Client: The target is the ArsR-type helix-turn-helix domain of Rv0324, a transcriptional regulator from Mycobacterium tuberculosis, and the binder is an antibody Fv.

Target sequence: RKAALLDQVARVGKALANGRRLQILDLLAQGERAVEAIATATGMNLTTASANLQALKSGGLVEARREGTRQYYRIAGEDVARLFALVQVVADEHL

Starting heavy (HC) and light (LC) chains: VH: QVQLVQSGAEVKKPGSSVKVSCKASGGSFGLYAIHWVRQAPGQGLEWIGRIDPIIGSTNYNQKFKGRATITADKSTSTAYMELSSLRSEDTAVYYCARYDIFKPSGLEYWGQGTLVTVSS VL: QIQLTQSPSSLSASVGDRVTITCSASSSIYGVYWYQQKPGKAPKAWIYYVSNLLSGVPSRFSGSGSGTDYTLTISSLQPEDFATYYCQQDFGYYVTFGGGTKVEIK

Predicted starting complex, target first:
């Protein structure tokens, strides 16, 4: 049971372990965005932005919402926002 | 519930500076950007800039770059906007605002506004 | 920088009228927010992402548009709808407001 939880924790960690995905999380801390807006604001092509958003979603860090032909993403919850804030504090203070 | 409470009205002379405060309640200050928006009497809304309180990163409307300074103090859950070299055209109500990033919205939460009057 | 131009800047209308307000962007964007502001009060979020009404917003309000051109429509104007309406967009970390449209009683 503990081993299965640690595997899930590792999935969260893998999702965070990419500078482009962290850039997306930083943008989404400003509010929900369409995939196209995320791609443009981060300088990714649409395919790359979509792949990184799926990786974040698989790690439980973002949620998707469809509206018509557009897909919107937001940070999954306040616990995720606090996690991302703490990771930034750790990096700023220790690296 | 998030509540943004701003400092009181100010009367300033041209050439001076003003610093408006915005205290957040509701527990999540460091997680969300605080935006500053002003409105001159009878005029529209004008975005000044924003701050991310975690690391203090800022973005400004180019019009105010060099005159506006936005800062934050996490220990008091307070953001500040300082505007220097004041002119009569800077007479306006100054608002702080933020999004609700967990529900689709816009700038959902607004302070009550701070009137800054610049006159001789 | 993306600029938003609202049209008209003001209009006079009667209760029951259909009112349409436009918001045009200087380059293509992915949607706008709409705000209602009454005199002496902070703006109030009204419509998000083009067409989605916030909670408590009457169904007589609707939004539409894409690319550079967006509209807010009030199908049958009511006394409480006399206000100024602003569009707003965000692009990355930057925010732009339209100039506003004041809706007055005729």
């Amino acid at each position: 049971r503990k081993a299965a939880l640690l595997d899930q924790v590792a999935r969260v960690g893998k999702a965070l372990a990419n500078g482009r995905r962290l850039q997306i999380l930083d943008l989404l801390a400003q509010g929900e965005r369409a995939v196209e807006a995320i791609a443009t604001a981060t300088g990714m092509n649409l395919t790359t932005a979509s792949a990184n958003l799926q990786a974040l979603k698989s790690g439980g860090l973002v949620e998707a919402r469809r509206e018509g032909t557009r897909q919107y993403y937001r940070i999954a919850g306040e616990d995720v926002a606090r996690l991302f804030a703490l990771v930034q504090v750790v990096a700023d203070e220790h690296l | 519930q998030v509540q943004l409470v701003q400092s009181g009205a100010e009367v300033k002379k041209p050439g001076s500076s003003v610093k408006v405060s915005c205290k957040a309640s509701g527990g999540s200050f460091g997680l969300y950007a605080i935006h500053w928006v002003r409105q001159a009497p009878g005029q529209g809304l004008e975005w000044i800039g924003r701050i991310d309180p975690i690391i203090g990163s800022t973005n400004y409307n180019q019009k105010f770059k060099g005159r506006a300074t936005i800062t934050a103090d996490k220990s008091t859950s307070t953001a500040y906007m300082e505007l220097s070299s004041l002119r009569s055209e800077d007479t306006a109500v100054y608002y702080c605002a933020r999004y609700d990033i967990f529900k689709p919205s816009g700038l959902e939460y607004w302070g009550q506004g701070t009137l800054v009057t610049v006159s001789s | 920088q993306i600029q938003l131009t609202q049209s008209p800047s003001s209009l006079s209308a009667s209760v029951g009228d259909r009112v349409t307000i436009t918001c045009s962007a200087s380059s293509s964007i992915y949607g706008v927010y709409w705000y209602q502001q009454k005199p002496g009060k902070a703006p109030k979020a009204w419509i998000y992402y083009v067409s989605n009404l916030l909670s408590g917003v009457p169904s007589r309000f609707s939004g539409s548009g894409s690319g550079t051109d967006y509209t807010l429509t009030i199908s049958s104007l009511q006394p409480e709808d006399f206000a100024t309406y602003y569009c707003q967009q965000d692009f990355g970390y930057y925010v732009t407001f339209g100039g506003g449209t004041k809706v007055e009683i005729k």

Where is the site?

Consultant: It spans target D26 to A41, strand residues from R65 to I75, and a helix face from E78 to Q88. Numbering runs sequentially along each chain, and residues without HC or LC belong to the target. All structures and binding changes here are computed predictions, not observations.

Client: The starting design is our incumbent. What happens with Y to G at LC position 30?

Consultant: LC Y30 lies against E36 and A37, hydrogen bonds to T40, and has a backbone hydrogen bond with R70. The swap is predicted to be harmful. Glycine keeps only the backbone bond, and LC F91 also leaves T40. The likely cost is uncovering that stretch of helix, and the incumbent stays.

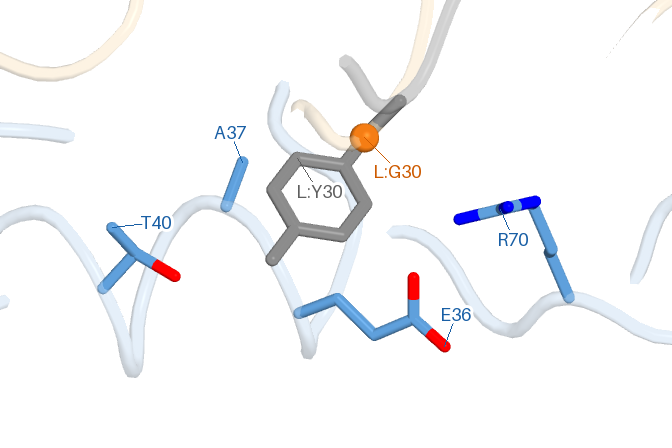
Y to G at LC position 30 beside E36, A37, T40 and R70, with the old side chain gray, the new residue orange and the target's residues blue. Only one of the repeated predictions is pictured each time, with dashes for its possible hydrogen bonds; the text follows the consensus of the predictions, so the two can differ.

Client: How about D to V at HC position 52?

Consultant: HC D52 sits near D26, another negative charge. This mutant is predicted to be helpful by a large margin and becomes the incumbent. Valine rests against Q30, HC S57 gains a hydrogen bond to Q30, and HC I54 shifts from A85 to R82. The gain probably comes from relieving charge repulsion while adding a nonpolar contact.

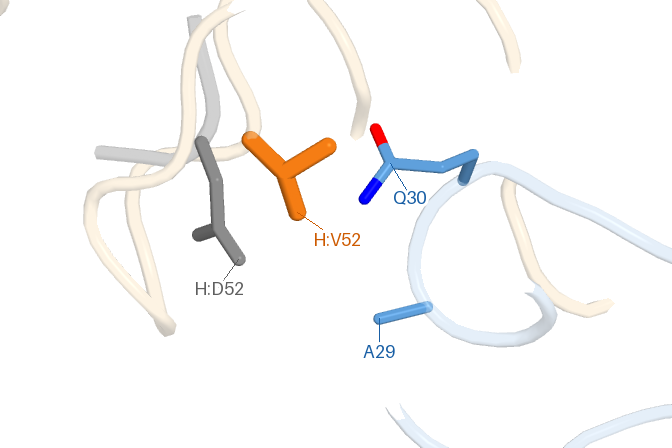
D to V at HC position 52 near target A29 and Q30, with the old binder overlaid on the new pose.

Client: What about Y to R at HC position 99 together with F to L at HC position 102?

Consultant: HC Y99 only grazes Q30, G31 and E32, while HC F102 covers I75, G77 and E78. The pair is predicted to be slightly helpful, and both swaps carry forward. Arginine lands near the like-charged R33, leucine keeps only G77, and the HC S57 bond disappears. These contacts don't explain the gain, and neither swap can be credited alone.

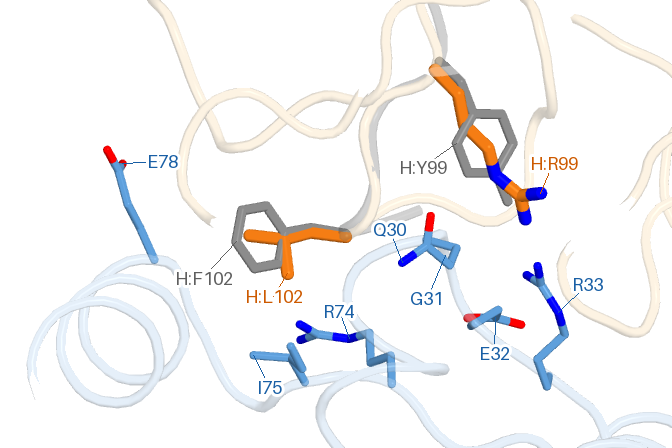
Y to R at HC position 99 and F to L at HC position 102, with target Q30 to R33, R74, I75 and E78.

Client: How does F to L at LC position 91 fare?

Consultant: LC F91 presses on A37 and T40 and has a backbone hydrogen bond with R33. The prediction is that this is probably harmful, so phenylalanine stays. Leucine holds A37 and R33 but misses T40, and LC Y30 loses its bond to T40 too. The smaller side chain may lack the reach of a ring.

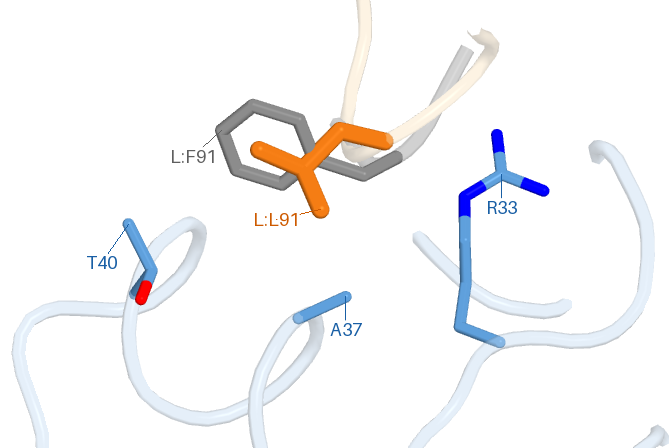
F to L at LC position 91, with target R33, A37 and T40.

Client: And Y to G at LC position 30, on the present incumbent?

Consultant: Here the tyrosine contacts E36, A37 and R70 and hydrogen bonds to T40. Removing it is again predicted to be harmful, and the mutant is dropped. Glycine merely brushes E36, R70 and Y72, and LC Y49 loses its hydrogen bond to E32. New contacts from HC I55 to A29 and F84 apparently cannot make up for the missing ring.

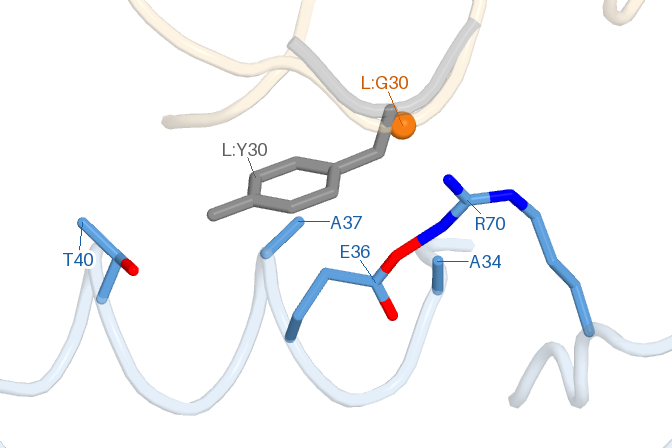
Y to G at LC position 30, with target A34, E36, A37, T40 and R70.

Client: What does Y to V at LC position 49 do?

Consultant: LC Y49 leans on E32 and Y72, with a hydrogen bond to E32. The swap is predicted to be harmless, with no real gain, so the incumbent stands. Valine retains only Y72 and the bond from LC Y30 to T40 goes, while HC V52 and HC I55 pick up A29. Either the E32 contact contributes little or gains elsewhere offset its loss.

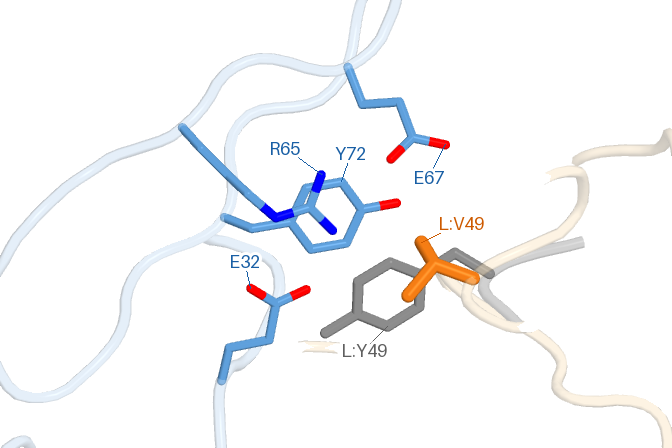
Y to V at LC position 49, with target E32, R65, E67 and Y72.

Client: What about G to E at LC position 92?

Consultant: LC G92 has a backbone hydrogen bond with R33. Glutamate is predicted to be harmful and is not kept. It preserves that bond and reaches A41, but forms no salt bridge with R33, and LC Y30 loses A37 and T40. A long side chain here plausibly disturbs how the neighboring loops sit on the helix.

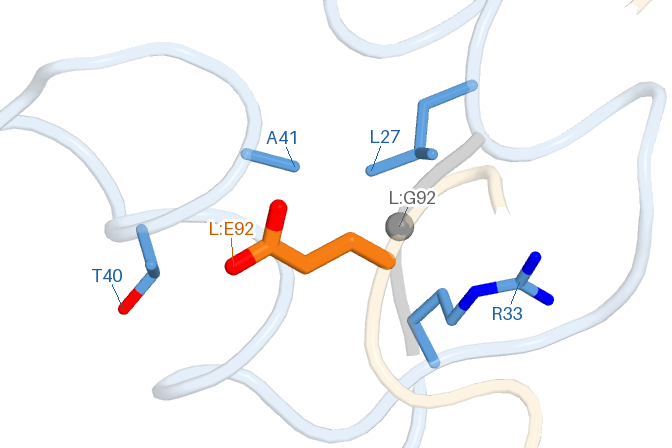
G to E at LC position 92, with target L27, R33, T40 and A41.

Client: And A to V at HC position 33?

Consultant: HC A33 makes no consistent contact with the target. Valine is predicted to be slightly helpful, giving a new incumbent. It reaches Q30, while HC V52 gains A29 and HC S28 hydrogen bonds to E78. The added methyl groups seem to fill a small gap beside Q30.

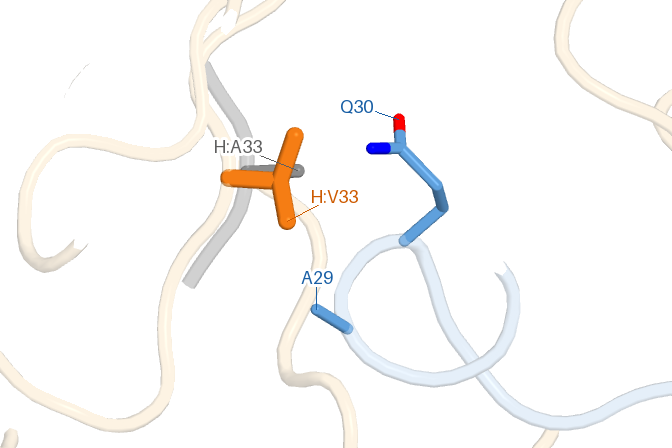
A to V at HC position 33, with target A29 and Q30.

Client: How does a mutant with V to I at HC position 52 and R to L at HC position 99 compare?

Consultant: In the incumbent, HC V52 touches A29 and HC R99 lies near R33. Together the swaps are predicted to be neutral, and neither is adopted. Isoleucine spans A29 and Q30, while leucine just skims Q30 and G31. Removing a like charge might be expected to help, but HC P104 also loses R65, so small effects may cancel.

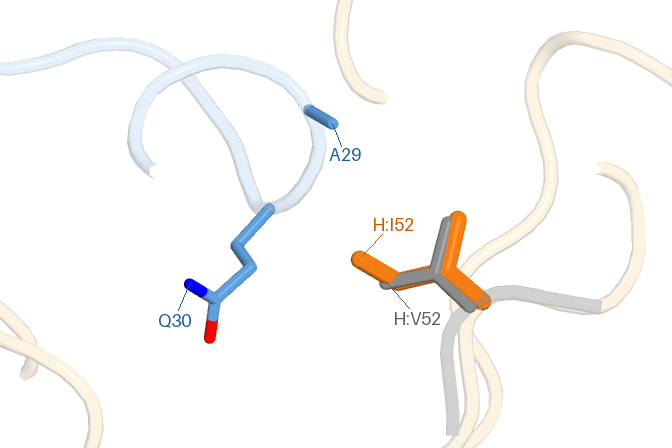
V to I at HC position 52, with target A29 and Q30.

Client: What comes of G to D at LC position 31?

Consultant: LC G31 has no lasting contact with the target. A slightly helpful effect is predicted, and this mutant takes over as incumbent. Aspartate sits at the very edge of contact with A34 and Y72. Elsewhere, HC L102 gains a backbone hydrogen bond with R74 and HC P104 loses R65. The contacts offer no clear reason for the benefit.

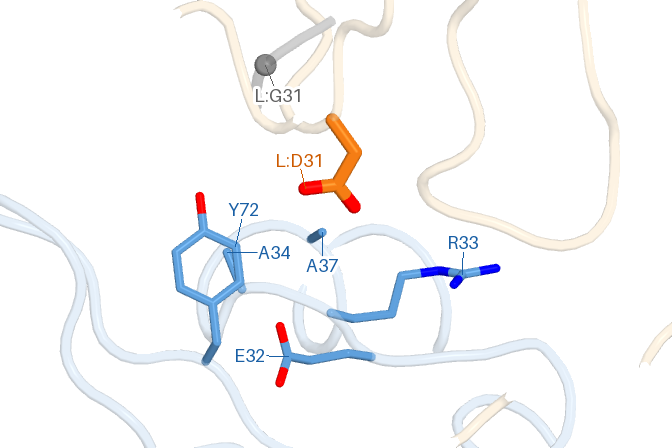
G to D at LC position 31, with target E32, R33, A34, A37 and Y72.

Client: And G to D at HC position 30?

Consultant: HC G30 has no regular partner on the target. This swap is predicted to be harmless but no better, so glycine remains. Aspartate forms a salt bridge with R82 while also approaching the negative E78, and the attraction and repulsion may roughly balance.

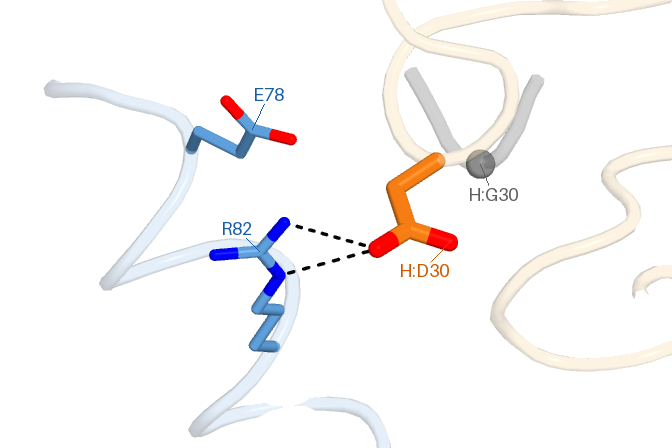
G to D at HC position 30, with target E78 and R82.

Client: What about R to H at HC position 99?

Consultant: HC R99 is still close to the positive R33. Histidine is predicted to be neutral, leaving the incumbent in place. It hydrogen bonds to the Q30 backbone, HC S105 bonds to E32 and R33, and LC D31 forms a salt bridge with R70. However, HC R50 loses its hydrogen bond to Q30 and HC I55 leaves F84, which may make it an even trade.

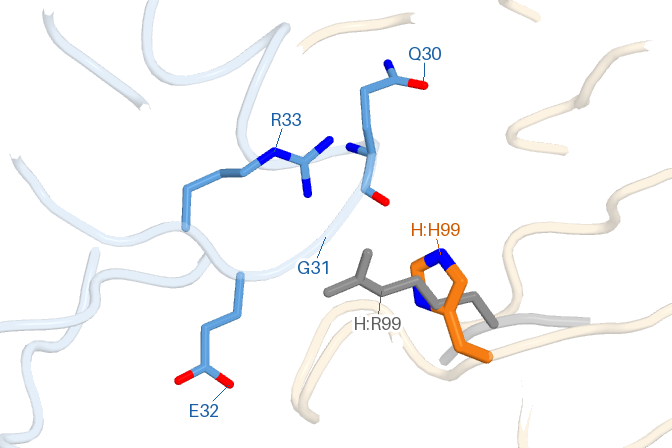
R to H at HC position 99, with target Q30, G31, E32 and R33.

Client: How does Y to S at LC position 30 turn out?

Consultant: The tyrosine lies across E36, A37 and R70, hydrogen bonded to T40. Serine is predicted to be slightly harmful and is set aside. It keeps only R70, though LC F91 picks up E36. Serine has a hydroxyl too, but seems too short to reach T40 or cover the helix.

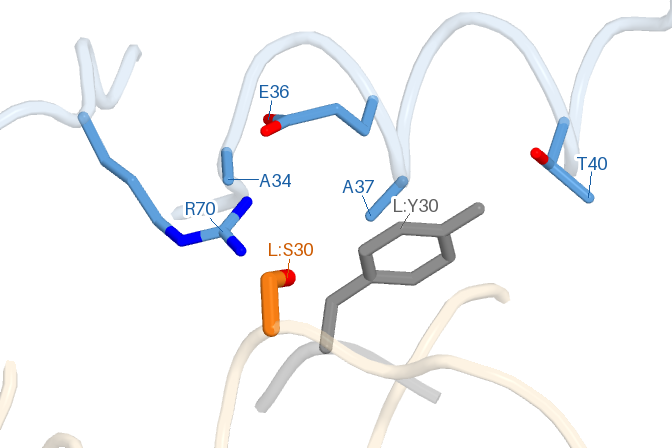
Y to S at LC position 30, with target A34, E36, A37, T40 and R70.

Client: And F to Y at LC position 91?

Consultant: LC F91 contacts A37 and T40, with its backbone bond to R33. Tyrosine is predicted to be harmless, about level with the incumbent, and is not carried forward. It keeps T40 while giving up A37 and the R33 bond. Since leucine does the reverse and probably fares worse, a ring against T40 may be what matters.

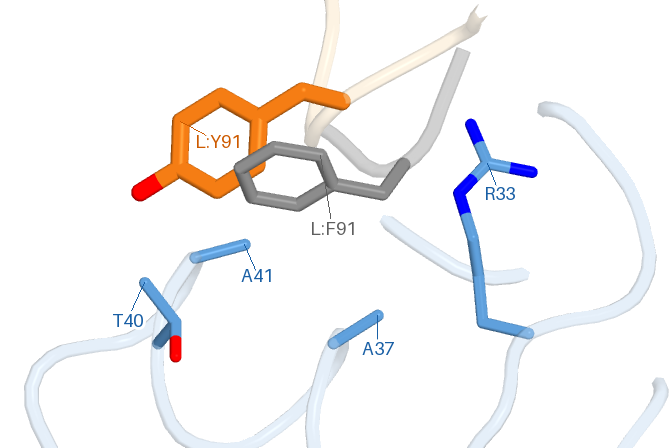
F to Y at LC position 91, with target R33, A37, T40 and A41.

Client: Which design ranks highest overall?

Consultant: The one combining A to V at HC position 33, D to V at HC position 52, Y to R at HC position 99, F to L at HC position 102 and G to D at LC position 31. It is predicted to bind far better than the start, with a confidently modelled interface.

Its sequences: VH: QVQLVQSGAEVKKPGSSVKVSCKASGGSFGLYVIHWVRQAPGQGLEWIGRIVPIIGSTNYNQKFKGRATITADKSTSTAYMELSSLRSEDTAVYYCARRDILKPSGLEYWGQGTLVTVSS VL: QIQLTQSPSSLSASVGDRVTITCSASSSIYDVYWYQQKPGKAPKAWIYYVSNLLSGVPSRFSGSGSGTDYTLTISSLQPEDFATYYCQQDFGYYVTFGGGTKVEIK

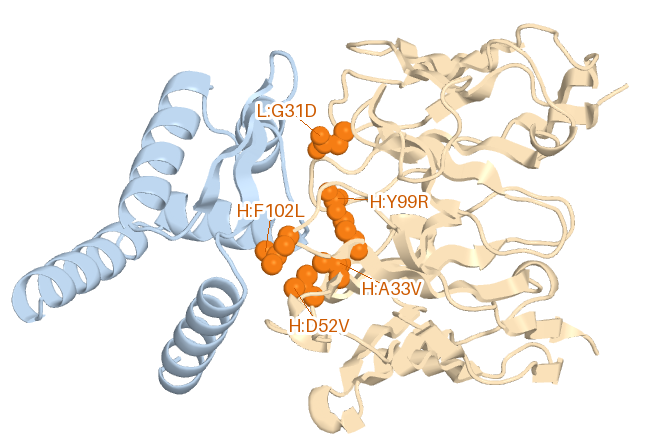
The whole final complex, with the target pale blue, the binder pale orange and side chains that differ from the start as orange spheres.

Client: So what does this target want from a binder?

Consultant: Above all, the predictions favor a branched nonpolar side chain at HC position 52, against A29 and Q30, and valine at HC position 33 adds a little. They also favor tyrosine at LC position 30 and an aromatic ring at LC position 91 over the helix from E36 to T40, with glycine at LC position 92.

In the modelled interface, HC R50, HC I101 and LC Y93 also surround Q30, LC D90 forms a salt bridge with R33, and HC I54 and HC I55 cover the helix from A81 to A85, though no swap tests them. HC positions 30 and 99 and LC position 49 look tolerant.

The predictions argue against aspartate at HC position 52 near D26, small residues at LC position 30, glutamate at LC position 92 and, less certainly, leucine at LC position 91.